# Designing a nanobody against an ASCH domain-containing protein

The target is an ASCH domain-containing protein from Candidatus Yanofskybacteria.

Target sequence: MKRLNFVDEALIPIILGKKRITIRKYREGSHDVTFAQILRAEFPCGLGLLIRVTNTPDKTPLKMLSQDTLERDGYANHEEALADLKNFYPYLTMESDVIAISFEPLGYSISFEDQPLIDARDVAFPAW

Starting nanobody, numbered sequentially along the chain: EVQLVESGGGLVQAGGSLRLSCVASGIDISDLELAWYRQPPGNERDWVATIYGSDRYYADSVKGRFTVSRDNAKNTLYLQMNSLEPEDTATYYCWDLDNLIWGQGTLVTVSS

Predicted structure:
């Protein structure tokens, strides 16, 4: 089963339905998910839950994201999204390609595992 | 345990060149996003360059003078620094963006 890594701060917004989109830097071969695919959302704290992809994600310049897309990830505007992404990728601009993955949580699928979901080194950036 | 160790720093005259190395252990760098940062004396850490796959990105202040590269067989990240200026004086760090690991740094001093 394919996995997506999120920061721990995203867990509650995802469960509450406030975060239904994750916007990520586009990297060829990364985040190759398709409509209706079931993924495991993973958090450094050891929790995870199943999510279903609800769009057909494709690369798009950051400036071209709709306001609805930004708000469903939790950003007020494009500038806020860019500022957050630049904490990790200082070279990003409004013209840089991103990928917006829309999803819904599958209720009652929250689980806890004792083994690390991923090395802490792998989870800090892609999930913001 | 993953470690990054920088080397190659030293004293160089303005206009000179220097090549920094960052040797990784405990992980294969081939598919990682890796960066160089620098911290001038008394200042915050500044981004210098990033490499991922065939993509290379540079801060405006070093563009055209610095080249980031890697040798996957040696598990090593490089920074070739040419046409050095006194403003390039800093401790240089390598950064593994995927594993969130900093090296301990190597000091570069550029004299006028």

However plausible they look, the structures and binding effects described here are predictions, not measurements.

## CDR3 and the target's aromatic patch

The first candidate carries L97V in the binder's CDR3, where the leucine rests against target Y89. It scores above the starting design and becomes the template, the design on which further mutations are made. The binder shifts its pose, and V97 touches both F88 and Y89 of the target. The shorter hydrophobic side chain may let the loop settle against both rings.

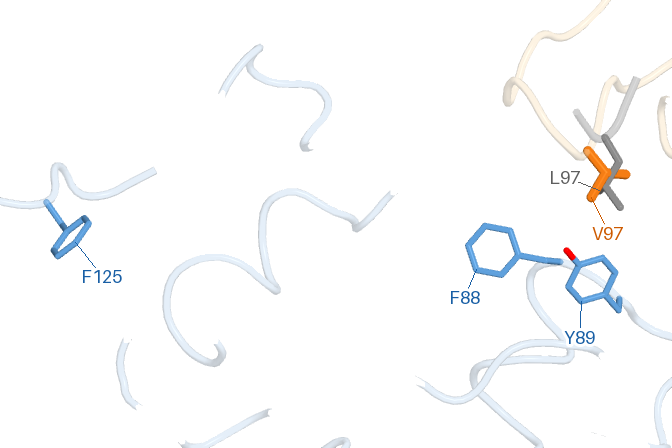
L97V near target F88, Y89 and F125, with the old side chain in gray, the new one in orange and target residues in blue. Only one of the repeated predictions is pictured each time, with dashes for its possible hydrogen bonds; the description keeps to bonds found in a majority of the models.

## Around target R27 and Y91

Y57E/D98W replaces a CDR2 tyrosine that lies against target Y91 and a CDR3 aspartate that forms a salt bridge with target R27. Computed binding goes down sharply, and the template stays. No reliable pose emerges. Losing an aromatic contact and a charge pair together is a plausible cause, though their shares cannot be separated.

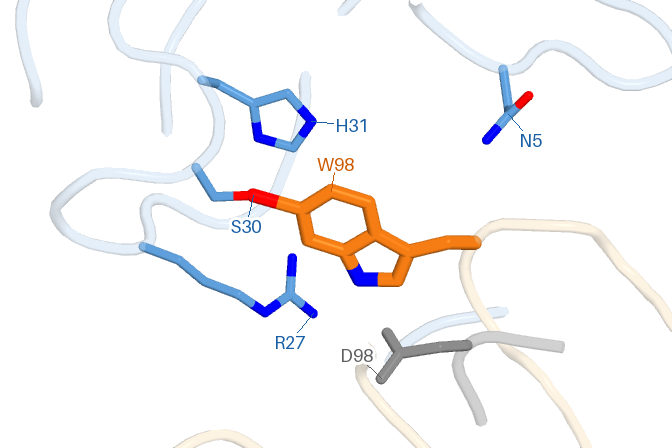
D98W with target N5, R27, S30 and H31.

Next comes E33V/L100I. Binder E33, in CDR1, forms salt bridges with target K25 and R27, touches Y89 and hydrogen-bonds to Y91, while binder L100, in CDR3, contacts target F88. The candidate ranks far worse than the template and cannot be placed with confidence. Valine can make none of glutamate's polar interactions, which makes it the likelier culprit, but the branching of isoleucine could also matter.

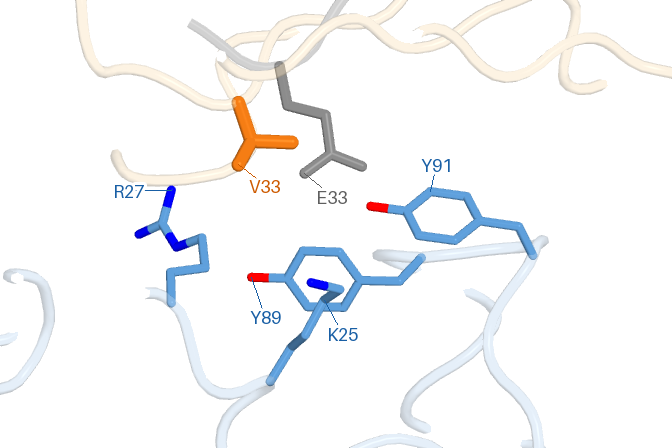
E33V among target K25, R27, Y89 and Y91.

T50M/Y52D alters CDR2, where the threonine meets target Y91 and the tyrosine leans on target R27. This is a poorer predicted binder, and it is set aside. M50 still touches target Y91, and D52 gains salt bridges with target K25 and R27. Those charge pairs may not repay the cost of stripping water from aspartate, or methionine may fit less well than threonine.

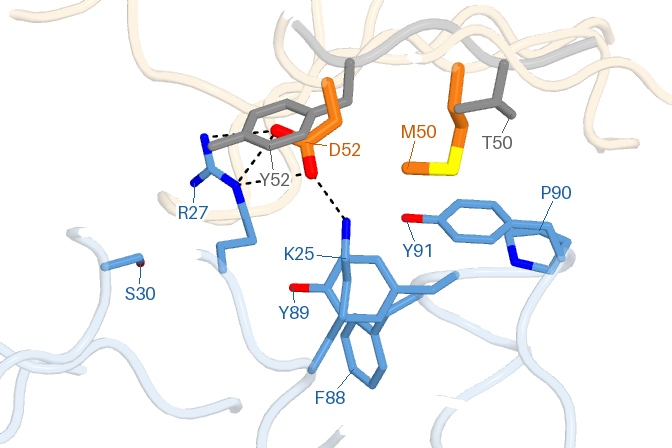
T50M/Y52D with target residues including K25, R27 and Y91.

## The CDR2 and CDR3 flanks

In Y57K/L100F, the residues replaced contact target Y91 and F88, respectively. The candidate scores level with the template, which is retained. In a shifted pose, K57 still lies against target Y91, and F100 reaches target N5, F6, R24 and F88. Binder Y37 gains hydrogen bonds to the backbone of target N87 and F88, and binder Y52 to target R27, while binder E33 loses its contact with target Y89. Gains and losses may simply cancel.

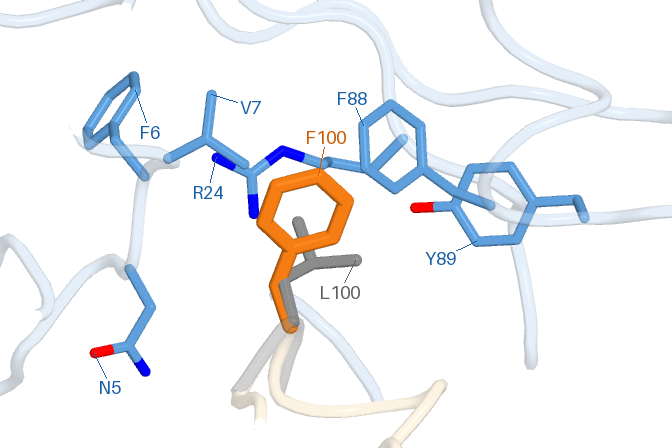
L100F near target N5, F6, R24 and F88, with the old binder laid onto the new pose.

N99K changes a CDR3 residue that has no lasting contact with the target. Computed binding goes down, so the template keeps its asparagine. K99 only grazes target N5. Elsewhere, binder E33 settles against target R27, binder Y37 hydrogen-bonds to the backbone of target N87, and binder L100 reaches target F6. These added contacts do not explain the decline.

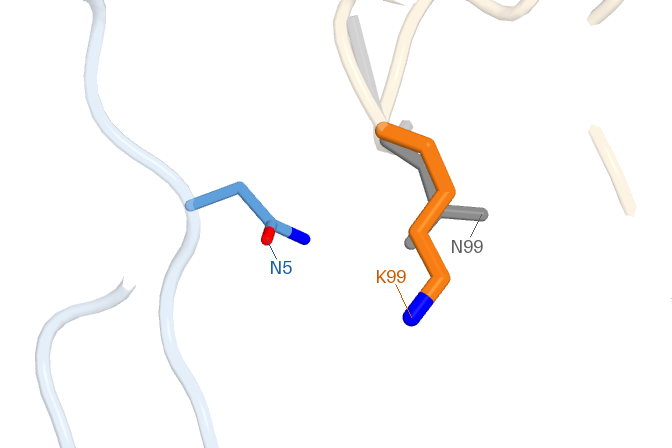
N99K beside target N5, with the old binder superimposed on the new pose.

Y52R/Y57L exchanges the CDR2 rings that rest on target R27 and Y91. The candidate scores far below the template and has no dependable pose. Arginine would bring positive charge close to target K25 and R27, so repulsion is a reasonable guess. Leucine may also be a poor substitute for a flat ring beside target Y91.

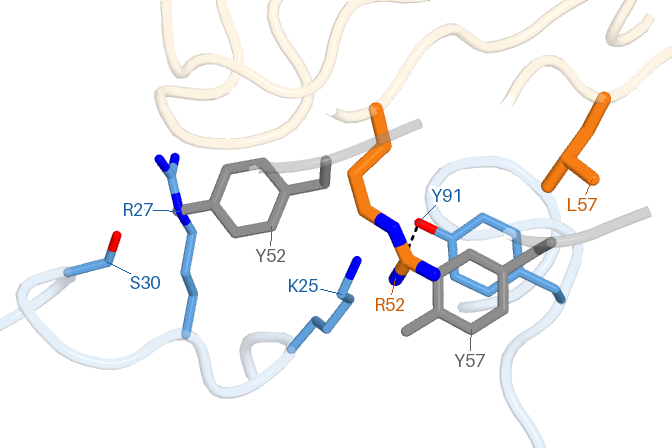
Y52R/Y57L with target K25, R27, S30 and Y91.

## CDR1 and binder position 57

E33T/Y57N changes both the glutamate paired with target K25 and R27 and the tyrosine lying on target Y91. The result is a much poorer predicted binder, with no trustworthy placement. Threonine is neutral and probably too short to preserve the glutamate's network, while asparagine offers little surface to an aromatic ring.

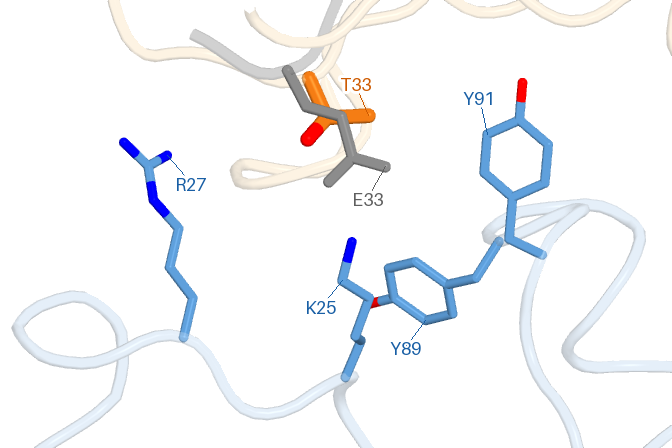
E33T with target K25, R27, Y89 and Y91.

On the same template, E33Q/Y57I again replaces the salt-bridging glutamate and the tyrosine beside target Y91. It ranks far worse, and its pose is likewise uncertain. Glutamine keeps roughly the shape of glutamate and can still hydrogen-bond, which suggests that the negative charge itself matters. The accompanying isoleucine prevents a firm conclusion.

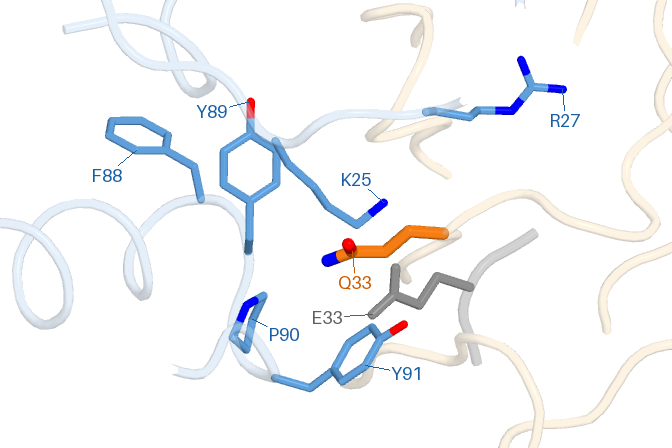
E33Q with target residues including K25, R27, Y89 and Y91.

L32D/Y57W pairs a mutation at a CDR1 position that has no stable target contact with another at the tyrosine on target Y91. Computed binding goes up, and this candidate becomes the template. D32 makes no stable contact either, W57 keeps the contact with target Y91, and binder W95 now meets target F88. The broad indole ring may suit its aromatic neighbor, or the aspartate may act indirectly through loop shape or charge.

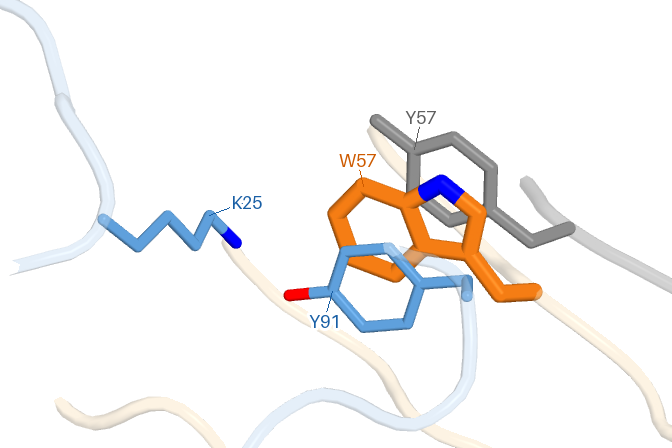
Y57W beside target K25 and Y91.

## Binder position 52 and the far end of CDR3

Y52W/N99K replaces the tyrosine against target R27 and an asparagine that, in this template, brushes target N5. The candidate ranks better, and both mutations are carried forward. W52 lies against target R27, K99 remains at the edge of target N5, and binder L100 gains contact with target P44. Since N99K alone lowers the ranking of an earlier template, tryptophan's broad face against arginine is a tempting explanation. The background has changed, however, so the credit remains uncertain.

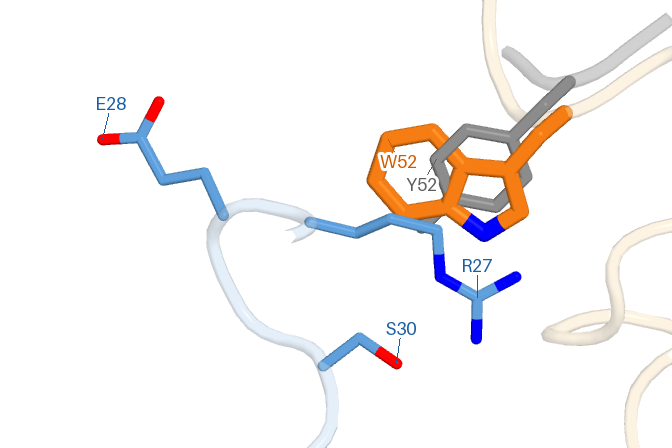
Y52W near target R27, E28 and S30.

K99R/L100Q changes the lysine that grazes target N5 and the leucine nestled among target F6, V7, P44 and F88. It scores below the template and is dropped. The pose shifts, leaving Q100 just touching target F125 and R99 near the like charge of target R121. Binder D32 forms a salt bridge with that arginine, and binder V97 and D98 find new contacts. However, binder W95 leaves target F88, and D98 loses a backbone hydrogen bond to target N5. Polar glutamine probably suits the hydrophobic patch poorly, and repulsion may add to the cost.

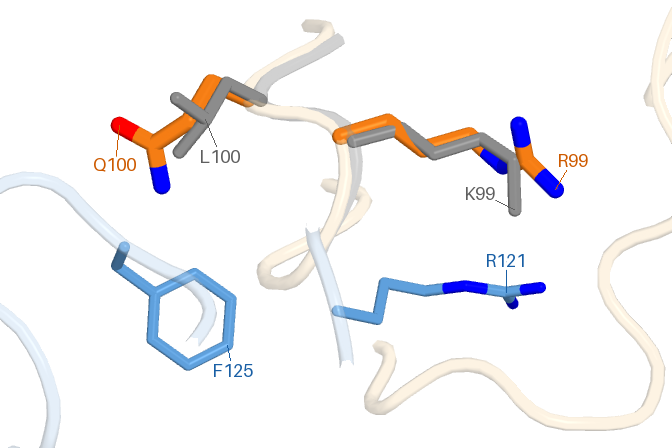
K99R/L100Q with target R121 and F125, the old binder laid onto the new pose.

## The residues facing target K25 and R27

E33W/W52D replaces the glutamate that links target K25, R27 and Y91, along with the tryptophan on target R27. Computed binding goes down steeply, leaving the template unchanged. W33 lies against target K25, R27 and Y89, but lacks the salt bridges and the hydrogen bond to Y91. D52 pairs with target R27 and binder D31 gains a backbone hydrogen bond to it, while binder L100 loses target P44. An acid at position 52 apparently cannot stand in for one at 33, at least beside this bulky replacement.

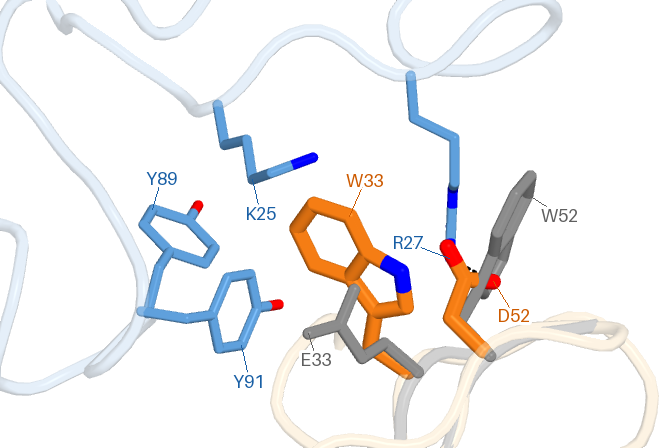
E33W/W52D with target K25, R27, Y89 and Y91, the old binder superimposed on the new pose.

E33N/D98A changes both acids that pair with target R27, of which D98 also makes a backbone hydrogen bond to target N5. This is a far poorer predicted binder than the template, and no convincing pose is found. Neither replacement is charged, so the target's basic patch probably loses its main partners.

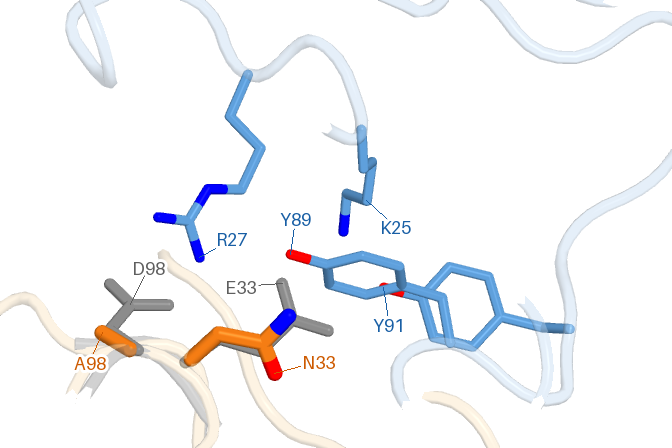
E33N/D98A near target K25, R27, Y89 and Y91, with the variant laid onto the earlier design's pose.

## Side-chain size in CDR2

W52G/W57Y replaces the tryptophans resting on target R27 and Y91. The candidate scores far above the template and takes its place. G52 hardly meets target R27, Y57 keeps the contact with target Y91, and binder D31 gains a backbone hydrogen bond to R27. Binder E33 loses its salt bridge to target K25, and binder D98 its backbone hydrogen bond to target N5. Removing the side chain at 52 may give target R27 room to approach CDR1, although the restored tyrosine could contribute too.

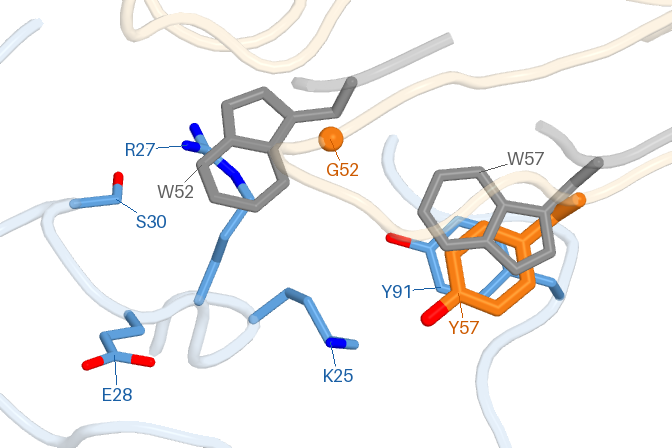
W52G/W57Y with target K25, R27, E28, S30 and Y91.

G52Y/S54T changes the glycine at the fringe of target R27 and a CDR2 serine with no persistent target contact. It ranks far worse, so the template stands. Y52 presses against target R27, while T54 makes no lasting contact. The bonds from binder E33 to target K25 and from binder D98 to target N5 return, and the one from binder D31 to target R27 disappears. This reversal supports the idea that space at position 52 allows a more favorable arrangement, though an effect of S54T cannot be excluded.

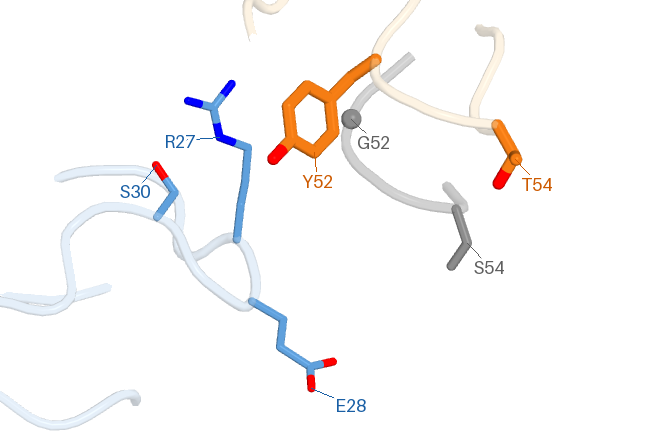
G52Y/S54T near target R27, E28 and S30.

## Binder positions 32 and 100

D32G/L100Y replaces an aspartate that now skims target R27 and the leucine that contacts target N5, F6, V7, P44 and F88. Computed binding goes down a long way, and neither mutation is kept. G32 and Y100 touch the same target residues as their predecessors, so the contacts leave the result unexplained. Glycine might loosen CDR1, or tyrosine's hydroxyl might sit poorly in a largely nonpolar site.

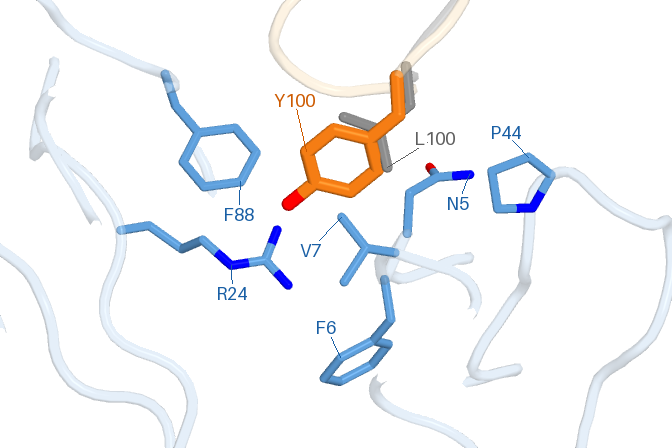
L100Y among target N5, F6, V7, R24, P44 and F88.

## The interface as a whole

The best design is the template produced by W52G/W57Y. It differs from the start by L32D/Y52G/L97V/N99K, ranks far better, and has a confidently predicted interface.

Final sequence: EVQLVESGGGLVQAGGSLRLSCVASGIDISDDELAWYRQPPGNERDWVATIGGSDRYYADSVKGRFTVSRDNAKNTLYLQMNSLEPEDTATYYCWDVDKLIWGQGTLVTVSS

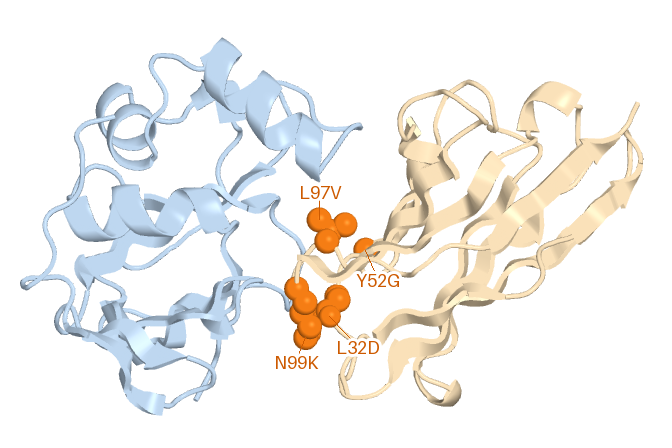
The whole final complex, with the target in pale blue, the binder in pale orange and the side chains that differ from the start as orange spheres.

The predictions favor a binder that surrounds target R27 with polar partners: salt bridges from E33 and D98, and a backbone hydrogen bond from D31. Binder E33 also engages target Y89 and Y91. Every candidate that replaces it ranks far worse, although each carries a second mutation. Nearby, glycine is favored at binder position 52, at least together with Y57. Size alone is not a rule there, since tryptophan also appears in an improved candidate.

The target's nonpolar surface favors aromatic and aliphatic partners. Binder W47, T50 and Y57 gather around target Y91, with an aromatic residue at 57 in every template. Binder W95 and the compact V97 cover target F88, with V97 also reaching Y89, and L97V is the only gain traced to a single mutation. Leucine at binder position 100 spans target N5, F6, V7, P44 and F88.

With the caution that paired mutations share the blame, the predictions argue against removing the acids at binder positions 33 and 98, placing either charge at 52, or putting glutamine or tyrosine at 100. They also discourage adding contacts for their own sake, since several candidates gain salt bridges or hydrogen bonds and still rank worse.